Student: How does a small protein grip a sheet of exposed aromatic rings bordered by positive charges? That is the problem posed by this site on the fourth RRM domain of Painting of fourth, from Drosophila melanogaster.

The target: CSLYVGNIPFNMTTSAIKAYFANAMRVDIGVLKREKRARYAFVRYASPDQTMEAFKELVDSPLNSRTLTVRYRRL

The starting minibinder: GLEEIRQELEDDAQDALQMLINNGASEDEAKYMVQFMIDDMLADIAEDDGYNYRATLSYDADTQETIVEVERVN

Tutor: All structures and binding effects here are computed, not measured. Two binder helices cover the target's Y4, Y40 and F42, while acidic side chains reach its K33, R34 and R73. Mutations always refer to the binder, and each round is compared with the incumbent, the best design so far.

Student: What do V34L and M37D do in the first round?

Tutor: They are expected to hurt badly, leaving no reliable binding pose. Both lie on the second helix, where V34 grazes target F42 and M37 rests against target Y4, L32 and Y40. Burying a charge there is probably costly, though the mutations aren't tested separately.

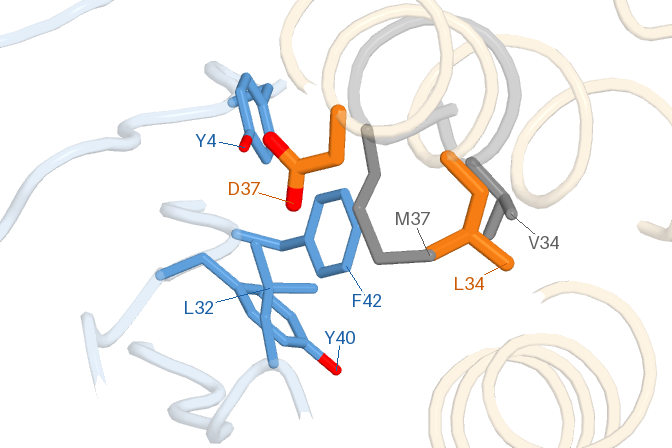
M37D and V34L overlaid on the earlier pose near target Y4, L32, Y40 and F42, with old side chains gray, new ones orange and target residues blue. These views use one predicted model apiece and draw its polar contacts as dashes; the discussion ignores those that don't recur across predictions.

Student: And D12W with L20I, on the first helix?

Tutor: This pair is also expected to hurt greatly, with no dependable pose. D12 lies against target L32 and K33, and L20 against target F42. Tryptophan's bulk or isoleucine's branching may fit poorly.

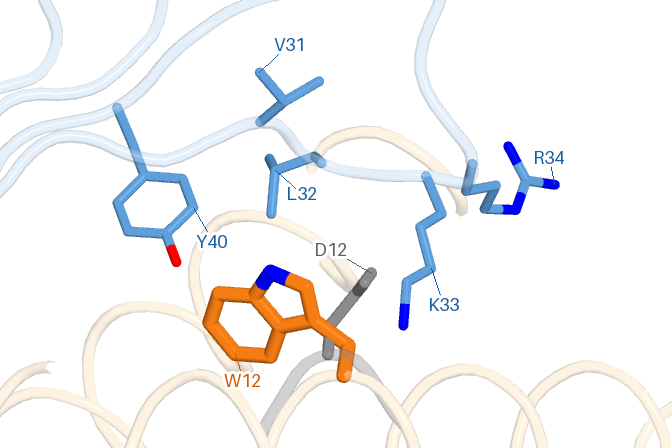
D12W overlaid on the earlier pose near target L32, K33 and R34.

Student: What about F36V and M37S?

Tutor: Heavy damage is expected, and again the placement is uncertain. F36 normally nestles among target Y4, R71, Y72 and R73. Shrinking it and its neighbor plausibly removes much of the hydrophobic contact.

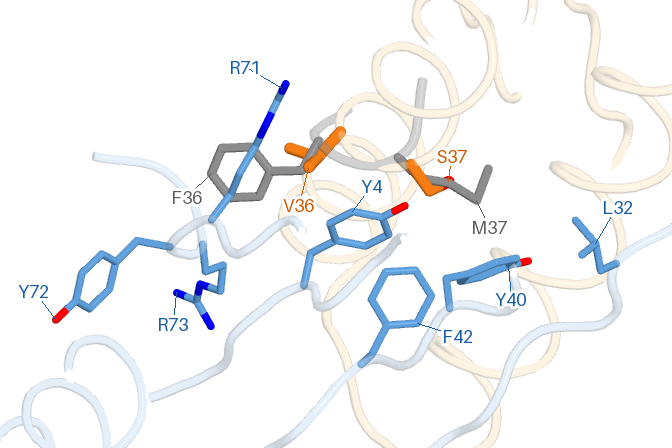
F36V and M37S with target Y4, Y40, R71 and R73.

Student: Suppose we take D11E, F36Y and D44E.

Tutor: They are expected to hurt. The lengthened acids behave much as before, but Y36 keeps target Y4 and R71 while losing Y72 and R73. Binder D28 also loses its salt bridge to target R73, so the added hydroxyl may disturb that corner.

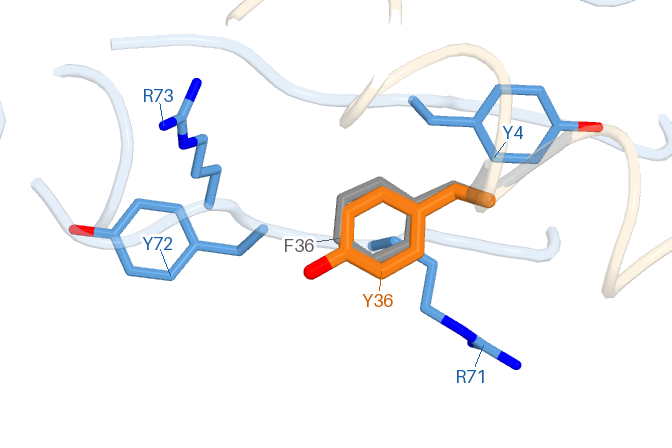
F36Y with target Y4, R71, Y72 and R73.

Student: How do D12E, D40Q and I45D fare?

Tutor: The prediction is that they hurt. E12 hydrogen-bonds to the backbone of target K33 and R34, and D45 pairs with that arginine. But Q40 lacks the aspartate's hydrogen bond to target Y4, binder M37 and M41 leave target L32, and the bridge from binder D28 breaks. Those losses may outweigh the gains.

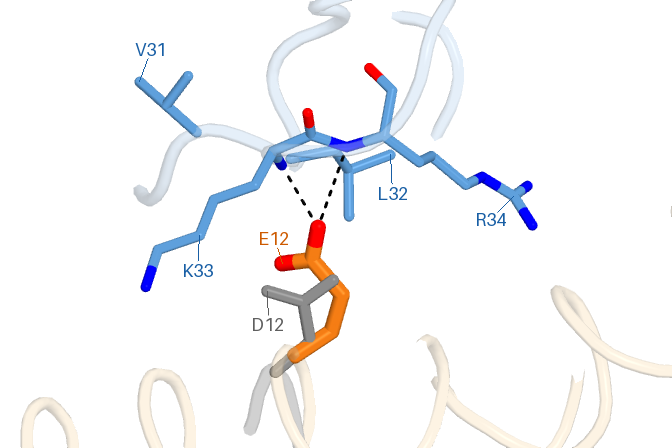
D12E with target L32, K33 and R34.

Student: What of D12G with M19I?

Tutor: Little change is expected. G12 has no stable contact, and I19 retains target D28 while giving up I29, Y40 and F42. The contacts don't explain this tolerance.

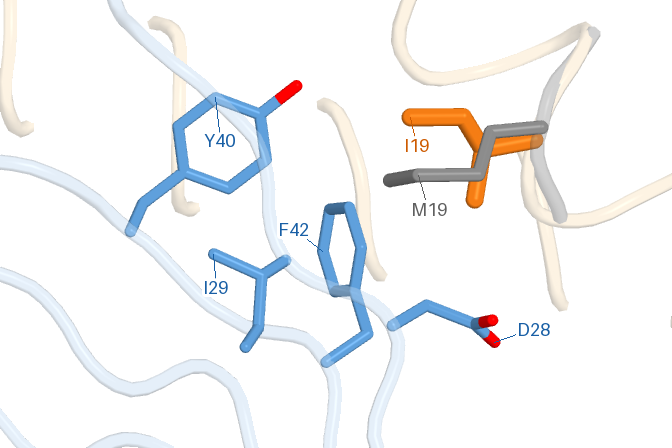
M19I with target D28, I29, Y40 and F42.

Student: And I45V with D48E, late in the second helix?

Tutor: They are expected to make no real difference. V45 still touches target R34. E48 forms a salt bridge with it but also approaches target E35, so attraction and repulsion may cancel. The starting design remains the incumbent.

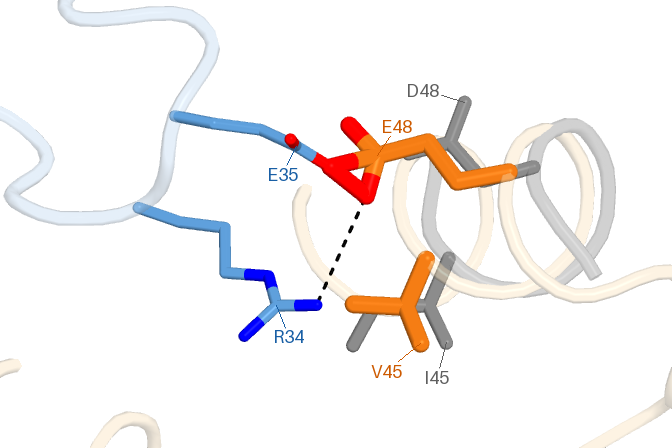
D48E and I45V with target R34 and E35.

Student: What happens with M41R, D44Q and Q64G?

Tutor: These are expected to help, and all are carried forward. Q44 removes a negative charge near target E35, a plausible benefit. R41 only brushes target L32 and E35, where methionine leaned on L32 and R34, and position 64, on a strand, makes no lasting contact. Binder E8 and I45 lose ties to target R34, so the gain comes despite lost contacts, and no single mutation can claim it.

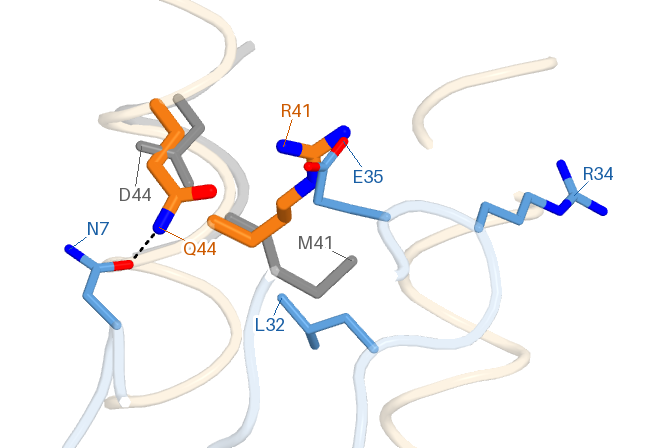
M41R and D44Q with target L32, R34 and E35.

Student: Where do G1S, F36Y and R41M lead?

Tutor: They are expected to hurt severely. S1 stays clear of the target, M41 regains target L32, and Y36 hydrogen-bonds to the backbone of target Y72. Yet, as with the earlier tyrosine, target R73 loses both the ring and binder D28. That recurrence casts suspicion on F36Y, though undoing M41R may matter too.

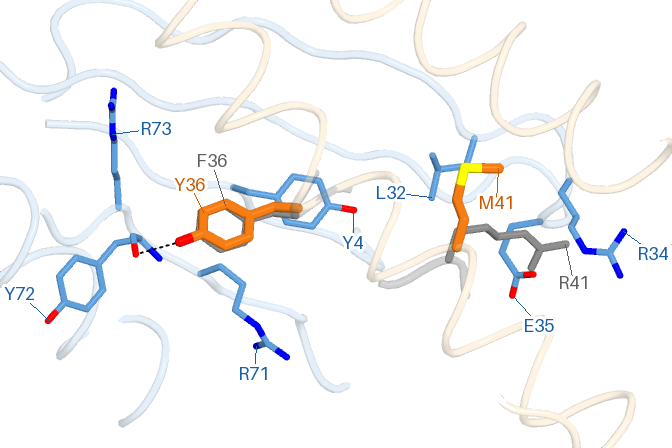
F36Y and R41M with target Y4, L32, Y72 and R73.

Student: How about N23R and V70A?

Tutor: The pair is expected to help and joins the incumbent. At the end of the first helix, N23 hydrogen-bonds to target R26 and D28; arginine instead makes a salt bridge with that aspartate, apparently worth sitting beside the positive R26. Position 70 is off the interface, while binder D48 gains a bridge to target R37.

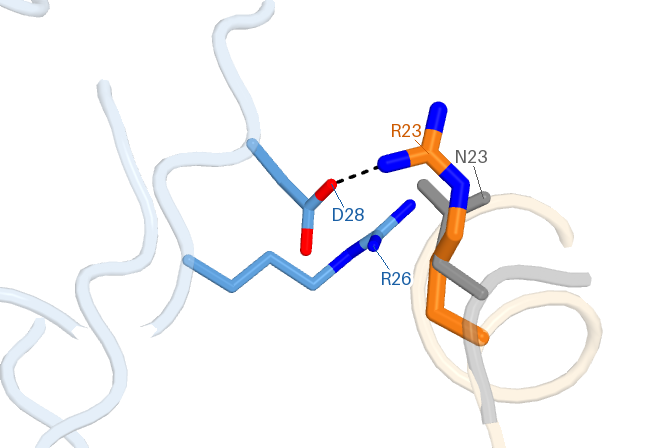
N23R with target R26 and D28.

Student: What do A25P and E29Y bring?

Tutor: They are expected to do considerable harm. P25, in the loop between the helices, skims target R44 as alanine does. Y29 trades a salt bridge with target R73 for a hydrogen bond to target S2, and binder D28 and D48 lose their bridges too. Leaving R73 without acidic partners is a likely cost.

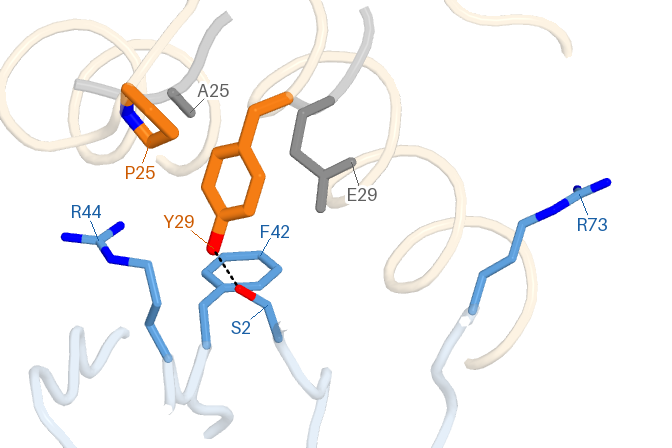
E29Y and A25P with target S2, R44 and R73.

Student: And I5D with D48Q?

Tutor: Expect them to hurt. Position 5 has no persistent contact either way, while neutral Q48 gives up the salt bridge to target R37. That is the visible loss, although an effect of D5 on the binder's fold is possible.

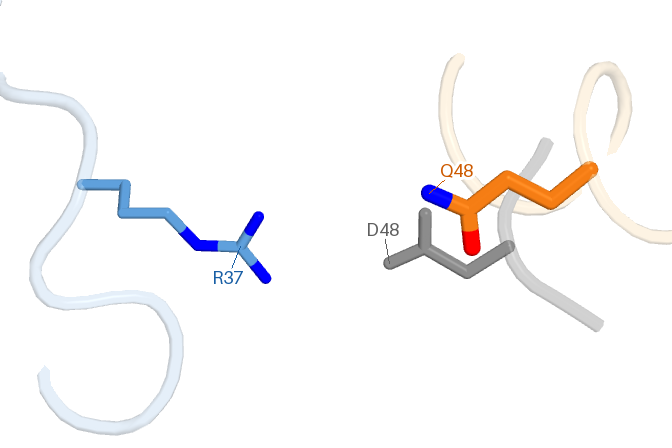
D48Q with target R37.

Student: What follows from A16Y and E29N?

Tutor: They are expected to hurt a great deal. Alanine hardly reaches target Y40 and F42; tyrosine presses against both and hydrogen-bonds to target Y40 and the V31 backbone. However, binder M33 leaves target Y4, and N29 offers target R73 only a hydrogen bond. Crowding, the lost charge or both could be responsible.

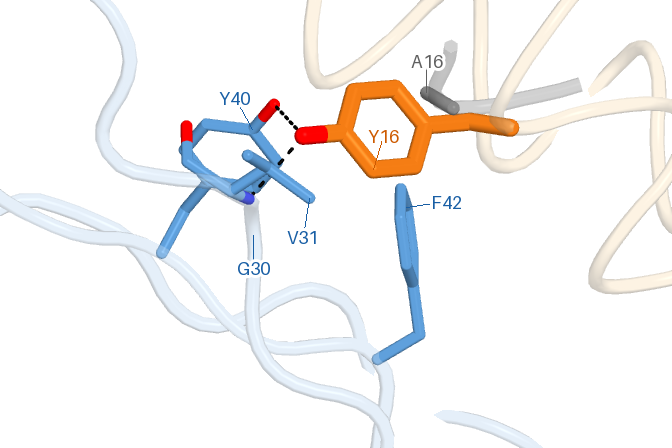
A16Y with target G30, V31, Y40 and F42.

Student: Then Y32F and D40H?

Tutor: By prediction, they hurt sharply. F32 still lies against target R73. H40 keeps the hydrogen bond to target Y4, adds one to T69 and reaches G6 and N7. The contacts don't account for the drop, though the aspartate's charge or the tyrosine's hydroxyl may matter.

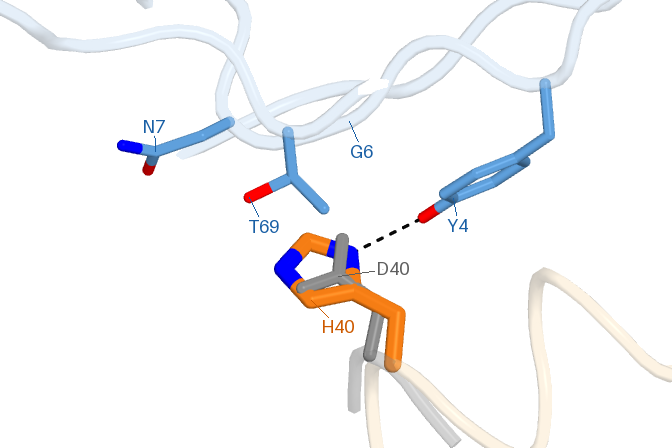
D40H with target Y4, G6, N7 and T69.

Student: What about I5E, R41E and I45V?

Tutor: Together they are expected to hurt markedly. E5 pairs with target R34, V45 touches it, and E41 meets target L32 where R41 sits near the like-charged target R37. These apparent gains leave the result unexplained, although both rounds that replace R41 fare poorly.

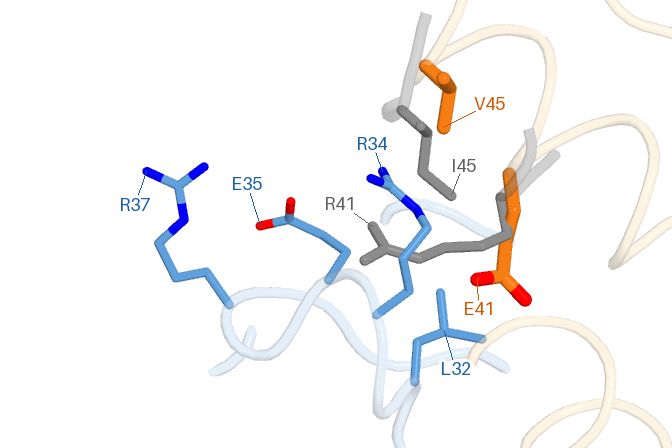
R41E and I45V with target L32, R34, E35 and R37.

Student: How do R23Q and F36T compare?

Tutor: A large setback is expected. Q23 hydrogen-bonds to target R26 but cannot keep the salt bridge to target D28. The smaller T36 loses target Y72 and R73, and binder D28 and E29 both release R73. Either mutation could be to blame.

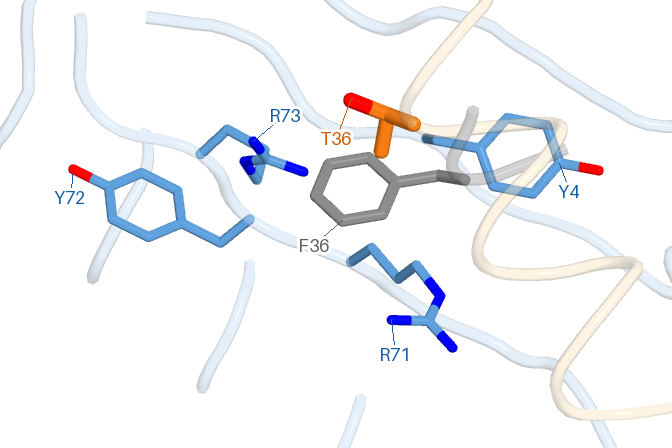
F36T with target Y4, R71, Y72 and R73.

Student: And A16S with Q35R?

Tutor: They are expected to help, and both are kept. Serine hydrogen-bonds to target Y40 and touches F42, perhaps supplying a polar partner without tyrosine's bulk. R35 has no settled contact. Binder E8 and D12 gain salt bridges to target R37 and K33 respectively, while binder D12 and M37 leave target L32. Credit stays with the pair.

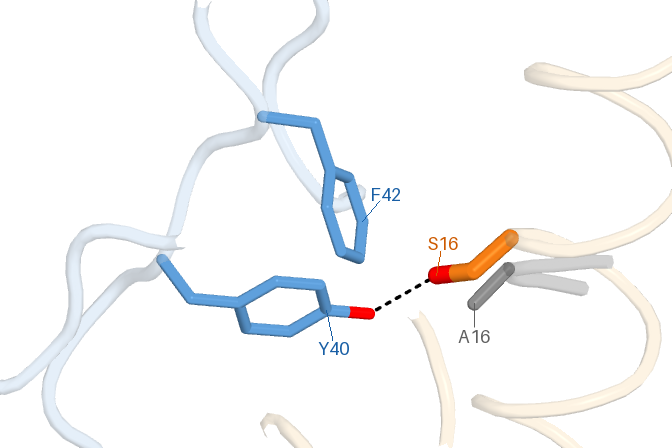
A16S with target Y40 and F42.

Student: Which design is best overall?

Tutor: This latest incumbent, carrying A16S, N23R, Q35R, M41R, D44Q, Q64G and V70A. It has a confidently modelled interface and is predicted to bind far better than the start.

Its sequence: GLEEIRQELEDDAQDSLQMLINRGASEDEAKYMVRFMIDDRLAQIAEDDGYNYRATLSYDADTGETIVEAERVN

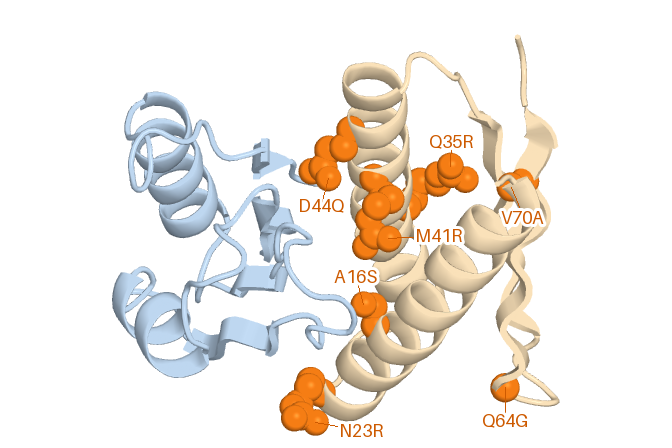
The final complex, with the target pale blue, the binder pale orange and side chains that differ from the start as orange spheres.

Student: So what does this target want?

Tutor: The predictions favor a hydrophobic center, with binder L20, M33, F36 and M37 covering target Y4, Y40 and F42. Binder M19 contributes but seems more forgiving. Around that center they favor small, polar S16 for target Y40, D40 for target Y4 and T69, and R23 for target D28. Acids suit the positive rim: binder D28 and E29 for target R73, D12 and D15 for target K33, and E8 for target R34 and R37. Near target E35, they favor neutral Q44 together with R41.

Since mutations always come in groups, the cautions are inferences. The predictions argue against replacing F36, making position 37 small and polar, removing the acid at 29 or 40, and adding large rings at 12 or 16. Extra contacts alone do not ensure better predicted binding.